Scientist: How does an antibody grip a site where acidic side chains, small polar groups and hydrophobic patches lie side by side? The target is a peptidase M60 domain-containing protein from Allacma fusca.

Target sequence: MTPESYKVAVSEYISTGLDFNYWKSEPFLALMTYVQLQRAYGRTAFKQVFAKYRALPEEERPRNDQQKIDMWMTMFSRTVGEDLSSFLISWGHPVTDEARNSISDLPGSGLSMSDLLNH

Starting antibody Fv: VH: QVQLVQSGSELKKPGASVKVSCKASGYTFTRVVLHWVRQAPGQGLEWMGWIYTLLDLPTYADDFKGRFVFSLDTSVSTAYLQISSLKAEDTAVYYCARIQSGFVIKDYWGQGTLVTVSS VL: DIVMTQSPLSLPVTPGEPASISCKSSQSLQLKYSSKNMLAWYLQKPGQSPQLLIYWASNLASGVPDRFSGSGSGTDFTLKISRVEAEDVGVYYCKQFRTPPAFGQGTKLEIK

Folding the sequences together gives this model.
Amino acid sequence: MTPESYKVAVSEYISTGLDFNYWKSEPFLALMTYVQLQRAYGRTAFKQVFAKYRALPEEERPRNDQQKIDMWMTMFSRTVGEDLSSFLISWGHPVTDEARNSISDLPGSGLSMSDLLNH
Amino acid sequence: QVQLVQSGSELKKPGASVKVSCKASGYTFTRVVLHWVRQAPGQGLEWMGWIYTLLDLPTYADDFKGRFVFSLDTSVSTAYLQISSLKAEDTAVYYCARIQSGFVIKDYWGQGTLVTVSS
Amino acid sequence: DIVMTQSPLSLPVTPGEPASISCKSSQSLQLKYSSKNMLAWYLQKPGQSPQLLIYWASNLASGVPDRFSGSGSGTDFTLKISRVEAEDVGVYYCKQFRTPPAFGQGTKLEIK
């Protein structure tokens, strides 16, 4: 993956106004978002999050896109011990204020989409 | 509700500088992509670049690298376009604009700021 | 860079008649995975700021009458007005928003 290729992809995403439906439809953008998380926290963090999802009671499982966005943010944040809301917001993810407030006791992450642009 | 209000018209001499303001109201300023667009008298629209307000991250079209600077003051929800070393060919209306896409598709444009450069 | 070419540049129309405006890009605007096209249409009425009509080549913006429609894919795009009304007078621009974004030259729609 070259610096020029992900700069082009991020620029096209910015050009949409950070439309989350565009992010969802473009596998490369999702990949870059998750690679930043993997480099910061390792594969063990992902395994722990997936284990937490498998352990969810059926009535607590997210049923729509908003719940999926919010739960992924809060569950990953609790797993790694850092508030990832600013990171996901930098990627244009529409996390709710309610979900952000539920993890406000955690220290902020230093991650940002802009880290991909600083080479 | 959502509004972009620009500063008033400017009359300048060649070699001077100008700073056009674009004040946002009715939405959260720090999560949008603001575009700057130029229209010389009797001419078409010309994209100058954008700034992603969350990251204070400007990008300029090739013809606008150098004398044109985008900046922000988030404490007053305002974006700025500064043009240095003004030339007669800089005479134009300058617009700020933002795109909203997703479930609702809508643009918001400032009213435009006429900058006139003449000796 | 992607060059946008509009035709015609001037379009006189009788009220109630249809109108059609062409926009061609020098490179494909179609995305590989989603098949969406990164093309928008704008109208600038006399003395006003531009306003968005169509996004993603065919999606009407909020508040735009359904007599406007957009079509096309890849490098060839069309804006149609099924019945022109007096308030439709102005300059129509296509805009590609891949990277770097660029407008077409504009098409001035006038009442005959």

Colleague: It has to cover the hydrophobic patches while giving polar groups partners to replace their water. Every structure and outcome here is a computed prediction about the interface, not a measurement. Numbering runs sequentially along each chain.

Scientist: Take light-chain F97→Y. The phenylalanine's backbone hydrogen-bonds to target S15.

Colleague: That mutant underperforms the starting design in silico. Tyrosine keeps the bond and packs on target T16, but light-chain W56 loses T16 and heavy-chain S101 stops packing on target D19. Those shifts may outweigh the new contacts, including those heavy-chain F103 makes.

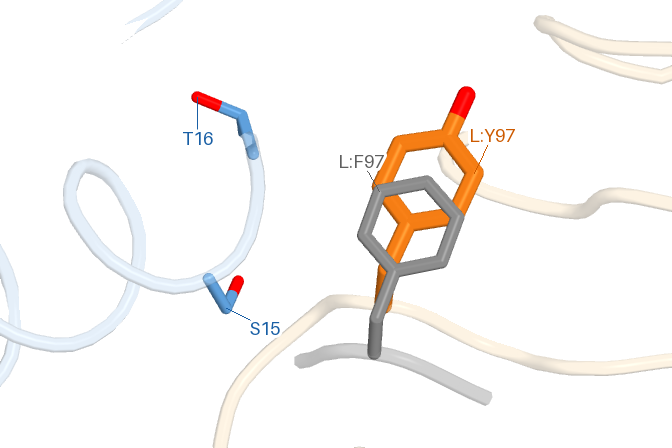
Light-chain F97→Y beside target S15 and T16, with the old side chain gray, the new one orange and target residues blue. Only one of the repeated predictions is pictured each time, with dashes for its possible hydrogen bonds; the text counts only contacts that most of the models share.

Scientist: What about heavy-chain R31→V? The arginine rests on target I89, near the like charge of target R100.

Colleague: By the model, it is less likely to bind than the start. Valine still touches I89, so removing the charge seems to bring no net benefit. Elsewhere, contacts with target S11 and E12 are lost while others form, leaving the cause unclear.

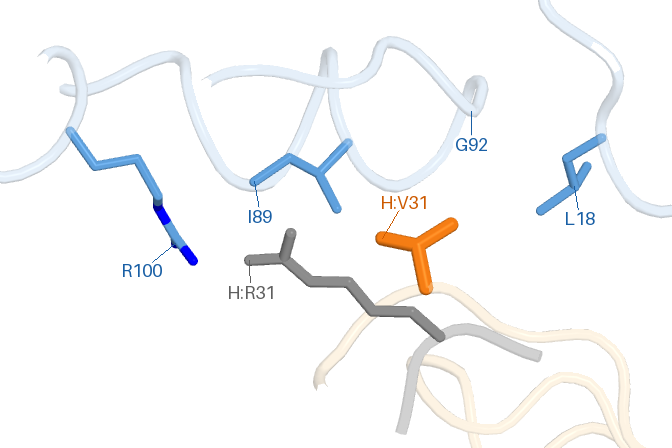
Heavy-chain R31→V with target L18, I89, G92 and R100.

Scientist: Suppose light-chain Y33→V, S34→H and F97→T come together. Y33 lies against target P27, S34 grazes target S25 and E26, and F97 has its backbone bond to S15.

Colleague: The mutant falls far below the start in silico, with no reliable docked arrangement. Losing aromatic surface could matter, but no single edit can be blamed.

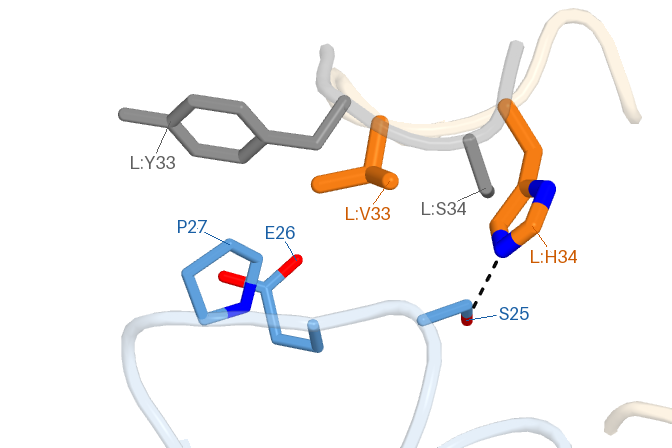
Light-chain Y33→V and S34→H near target S25, E26 and P27.

Scientist: And heavy-chain R31→I, again replacing the arginine beside target I89 and R100?

Colleague: It is much less likely to bind than the start, by the model, which cannot place it confidently. As with valine, a branched hydrocarbon may be a poor substitute for a long, flexible, charged side chain.

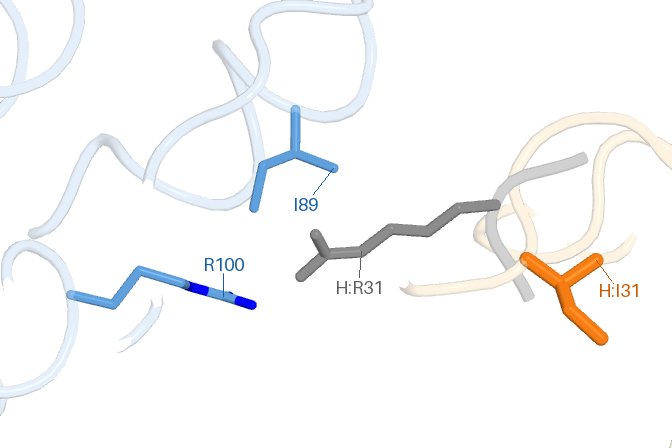
Heavy-chain R31→I with target I89 and R100.

Scientist: In CDR-L1, light-chain M38 only brushes target E12, T16 and Y22. What does M38→F do?

Colleague: It outperforms the start in silico and becomes the running best. Phenylalanine packs against those same residues, so its broad, rigid ring probably fills space that methionine leaves loose. Neighbours adjust too: light-chain L31 shifts from target Y22 to E12, and light-chain K36 meets Y22.

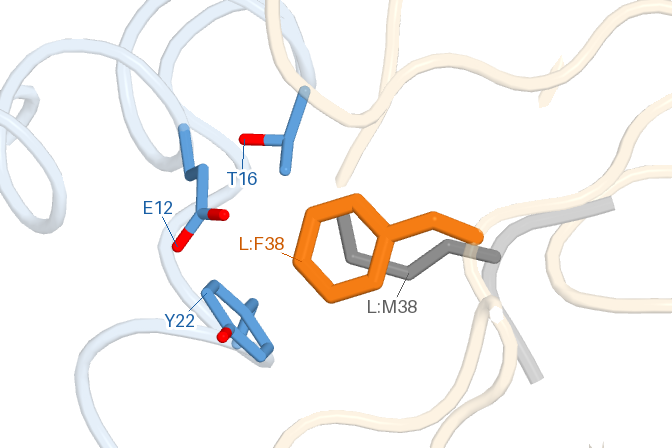
Light-chain M38→F among target E12, T16 and Y22.

Scientist: On that background, consider heavy-chain R31→G and S101→T with light-chain S34→N. What do the old residues touch?

Colleague: R31 now has a salt bridge to target D97 and a hydrogen bond to the target V95 backbone, besides touching I89. S101 bonds to the target T16 backbone and packs on D19, while S34 bonds to target E26. In silico, the mutant underperforms the running best. Glycine gives up arginine's polar links, and threonine loses the T16 bond. Asparagine adds a bond to target Y22, apparently too little to compensate, though the effects cannot be separated.

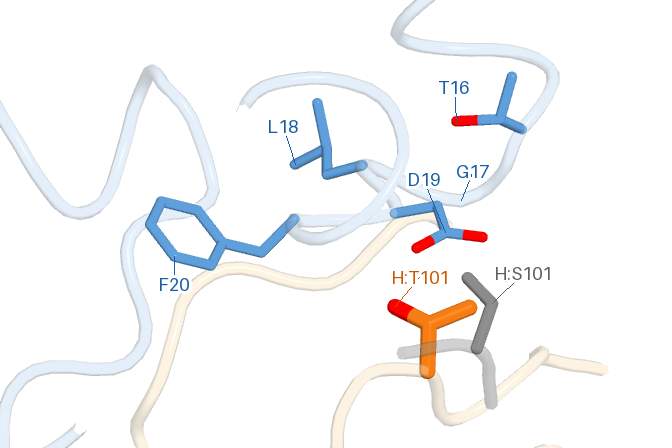
Heavy-chain S101→T beside target T16, G17, L18, D19 and F20.

Scientist: In CDR-H3, heavy-chain G102 bonds through its backbone to target D19. How does G102→T fare?

Colleague: By the model it is more likely to bind, and it takes over as the running best. Threonine packs on target F20 and hydrogen-bonds to that residue's backbone, while its own backbone bonds to target N21. Heavy-chain F103 also reaches target P94. Having both a hydroxyl and a methyl plausibly suits this partly polar spot.

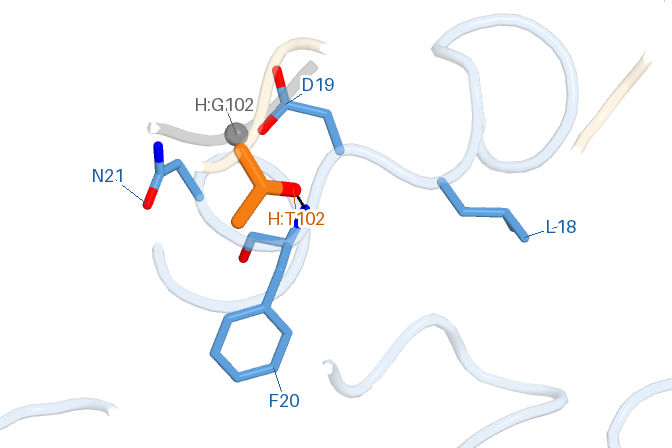
Heavy-chain G102→T with target L18, D19, F20 and N21.

Scientist: Heavy-chain W50, in CDR-H2, covers target S11, I14 and S15. What happens with W50→I?

Colleague: It underperforms the running best by a wide margin in silico, and no dependable complex emerges. Isoleucine is hydrophobic too, but probably cannot span the helix face as the flat indole does.

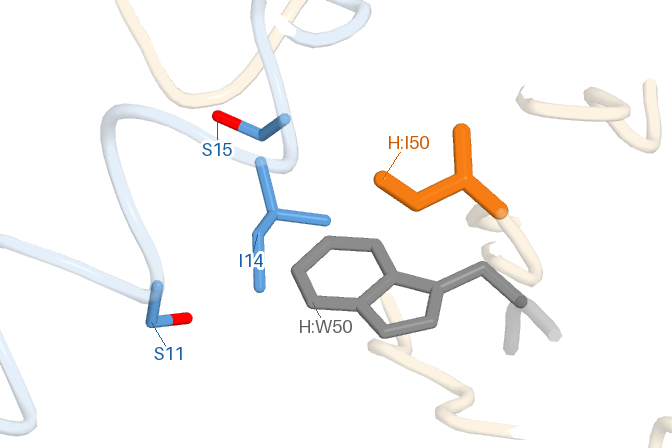
Heavy-chain W50→I facing target S11, I14 and S15.

Scientist: And light-chain K36→M, where the lysine leans on target Y22?

Colleague: The prediction is essentially level, so the running best stays. Methionine only skims target Y22 and S25, suggesting that neither the lysine's charge nor its packing contributes much.

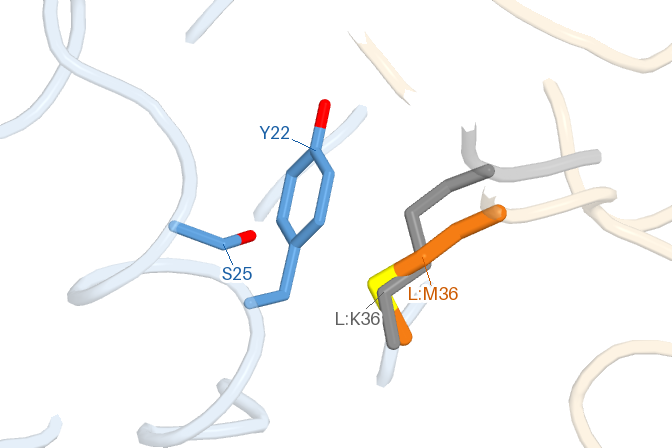
Light-chain K36→M near target Y22 and S25.

Scientist: Now take heavy-chain W50→V and L55→Q with light-chain F97→Q. W50 covers that helix, L55 grazes target S90, S112 and S114, and F97 contacts target S15 and T16.

Colleague: The model finds this mutant far less likely to bind than the running best and gives it no trustworthy position. Losing the tryptophan may be enough, given the isoleucine result, but the glutamines could contribute.

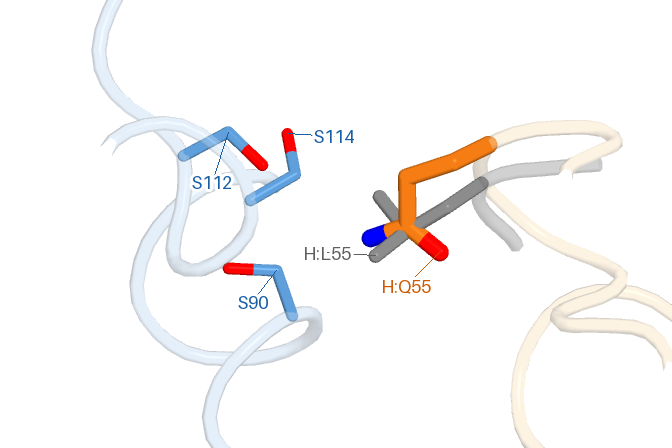
Heavy-chain L55→Q, laid onto the earlier design's pose, with target S90, S112 and S114.

Scientist: Light-chain L39 has no consistent contact with the target. Does L39→F matter?

Colleague: It performs about the same in silico, and the running best is unchanged. Phenylalanine makes no lasting contact either, which probably explains the tie.

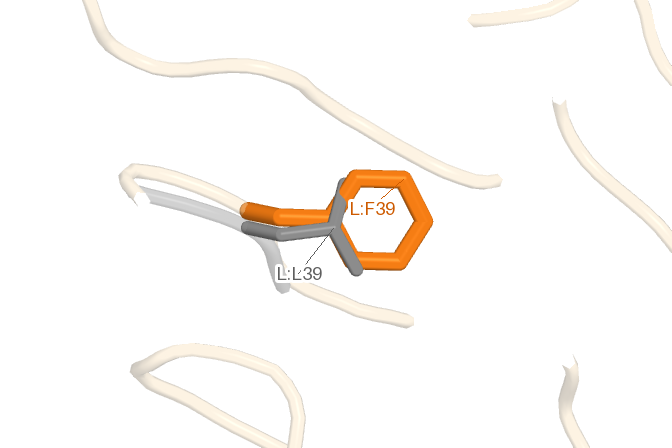
Light-chain L39→F, with no target residue close enough to draw.

Scientist: What about light-chain F38→L, replacing the ring against target E12, T16 and Y22?

Colleague: That mutant heavily underperforms the running best in silico. Leucine keeps E12 and Y22 but misses T16, and heavy-chain hydrogen bonds to target D19 and N21 disappear. Together with methionine, this suggests that the position needs a ring's breadth.

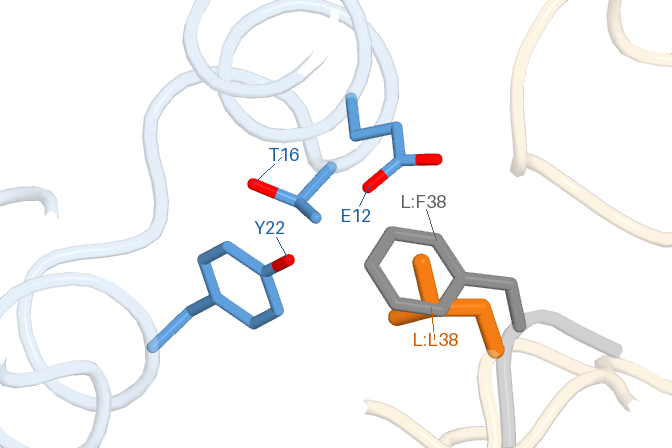
Light-chain F38→L among target E12, T16 and Y22.

Scientist: Consider heavy-chain V33→I and Q100→E with light-chain T99→L. V33 sits on target I14, G17 and L18, Q100 has no stable target contact, and T99 touches target S11.

Colleague: The combination is more likely to bind, by the model, and all its edits enter the running best. Isoleucine keeps valine's partners, glutamate still makes no steady contact, and leucine reaches target E12 as well as S11. Light-chain Y33 gains a hydrogen bond to E12. Fuller packing may help, but no edit can be credited alone.

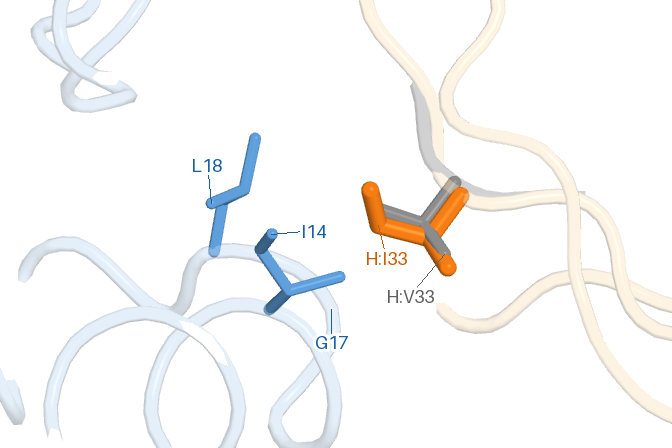
Heavy-chain V33→I against target I14, G17 and L18.

Scientist: What does the reversal, heavy-chain T102→G, do? The threonine contacts target F20 and N21.

Colleague: In silico it underperforms the running best. The backbone bond to N21 survives, but the F20 contacts vanish and heavy-chain F103 leaves target P94. That supports a role for threonine's side chain itself.

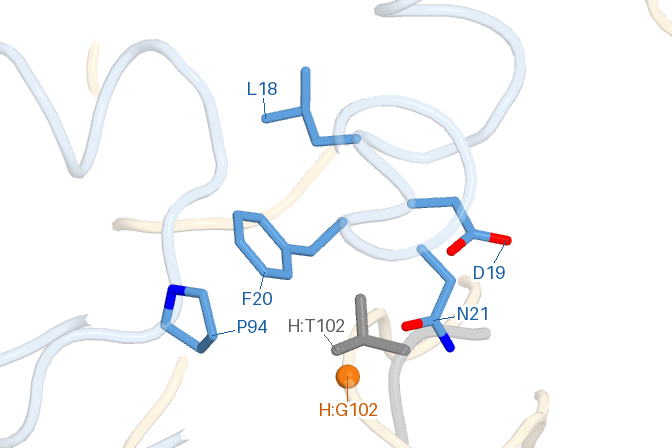
Heavy-chain T102→G with target L18, D19, F20, N21 and P94.

Scientist: And heavy-chain L55→F and T102→P with light-chain Y33→M? L55 packs on target S114, T102 holds F20 and N21, and Y33 touches target A9 and F28 while bonding to E12.

Colleague: Binding is far less likely than for the running best, by the model, and the placement is uncertain. Proline lacks a hydroxyl and a backbone NH, and methionine cannot reproduce tyrosine's bond. Either could hurt, as could the bulkier phenylalanine.

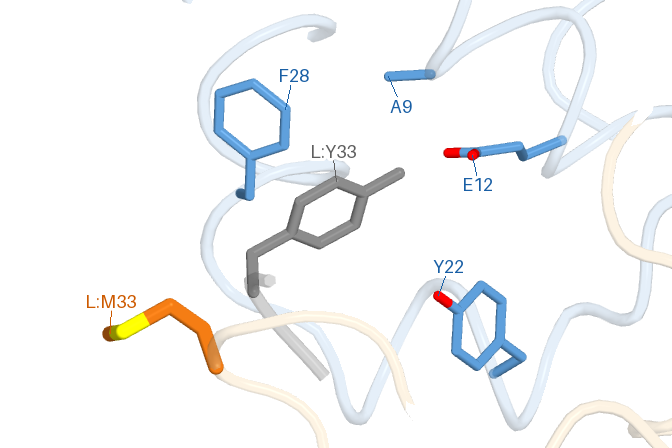
Light-chain Y33→M, laid onto the earlier design's pose, with target A9, E12, Y22 and F28.

Scientist: Which design comes out best overall?

Colleague: The one carrying heavy-chain V33→I, Q100→E and G102→T with light-chain M38→F and T99→L. It far outperforms the start in silico, with a confidently predicted interface.

Final sequence: VH: QVQLVQSGSELKKPGASVKVSCKASGYTFTRVILHWVRQAPGQGLEWMGWIYTLLDLPTYADDFKGRFVFSLDTSVSTAYLQISSLKAEDTAVYYCARIESTFVIKDYWGQGTLVTVSS VL: DIVMTQSPLSLPVTPGEPASISCKSSQSLQLKYSSKNFLAWYLQKPGQSPQLLIYWASNLASGVPDRFSGSGSGTDFTLKISRVEAEDVGVYYCKQFRLPPAFGQGTKLEIK

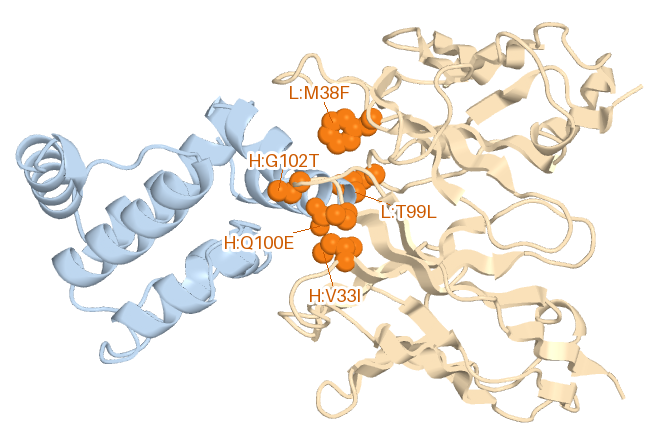
The whole final complex, with the target pale blue, the binder pale orange and side chains that differ from the start as orange spheres.

Scientist: So what does this target want from a binder?

Colleague: The predictions favor broad aromatics at heavy-chain W50, over target I14 and S15, and light-chain F38, against target E12, T16 and Y22. They favor threonine at heavy-chain 102 beside target F20, arginine at heavy-chain 31 near target D97, and phenylalanine over tyrosine at light-chain 97.

Heavy-chain I33 and light-chain L99 add hydrophobic packing, though their support comes only from a combined mutant. Heavy-chain Y52 against target L18, S90 and M113, and the light-chain R98 salt bridge to E12, persist but are untested. Light-chain 36 and 39 tolerate the edits tried. By the model, avoid shrinking the key aromatics, stripping the side chain from heavy-chain 102, or trading heavy-chain R31 for a branched hydrophobe merely because a like charge sits nearby.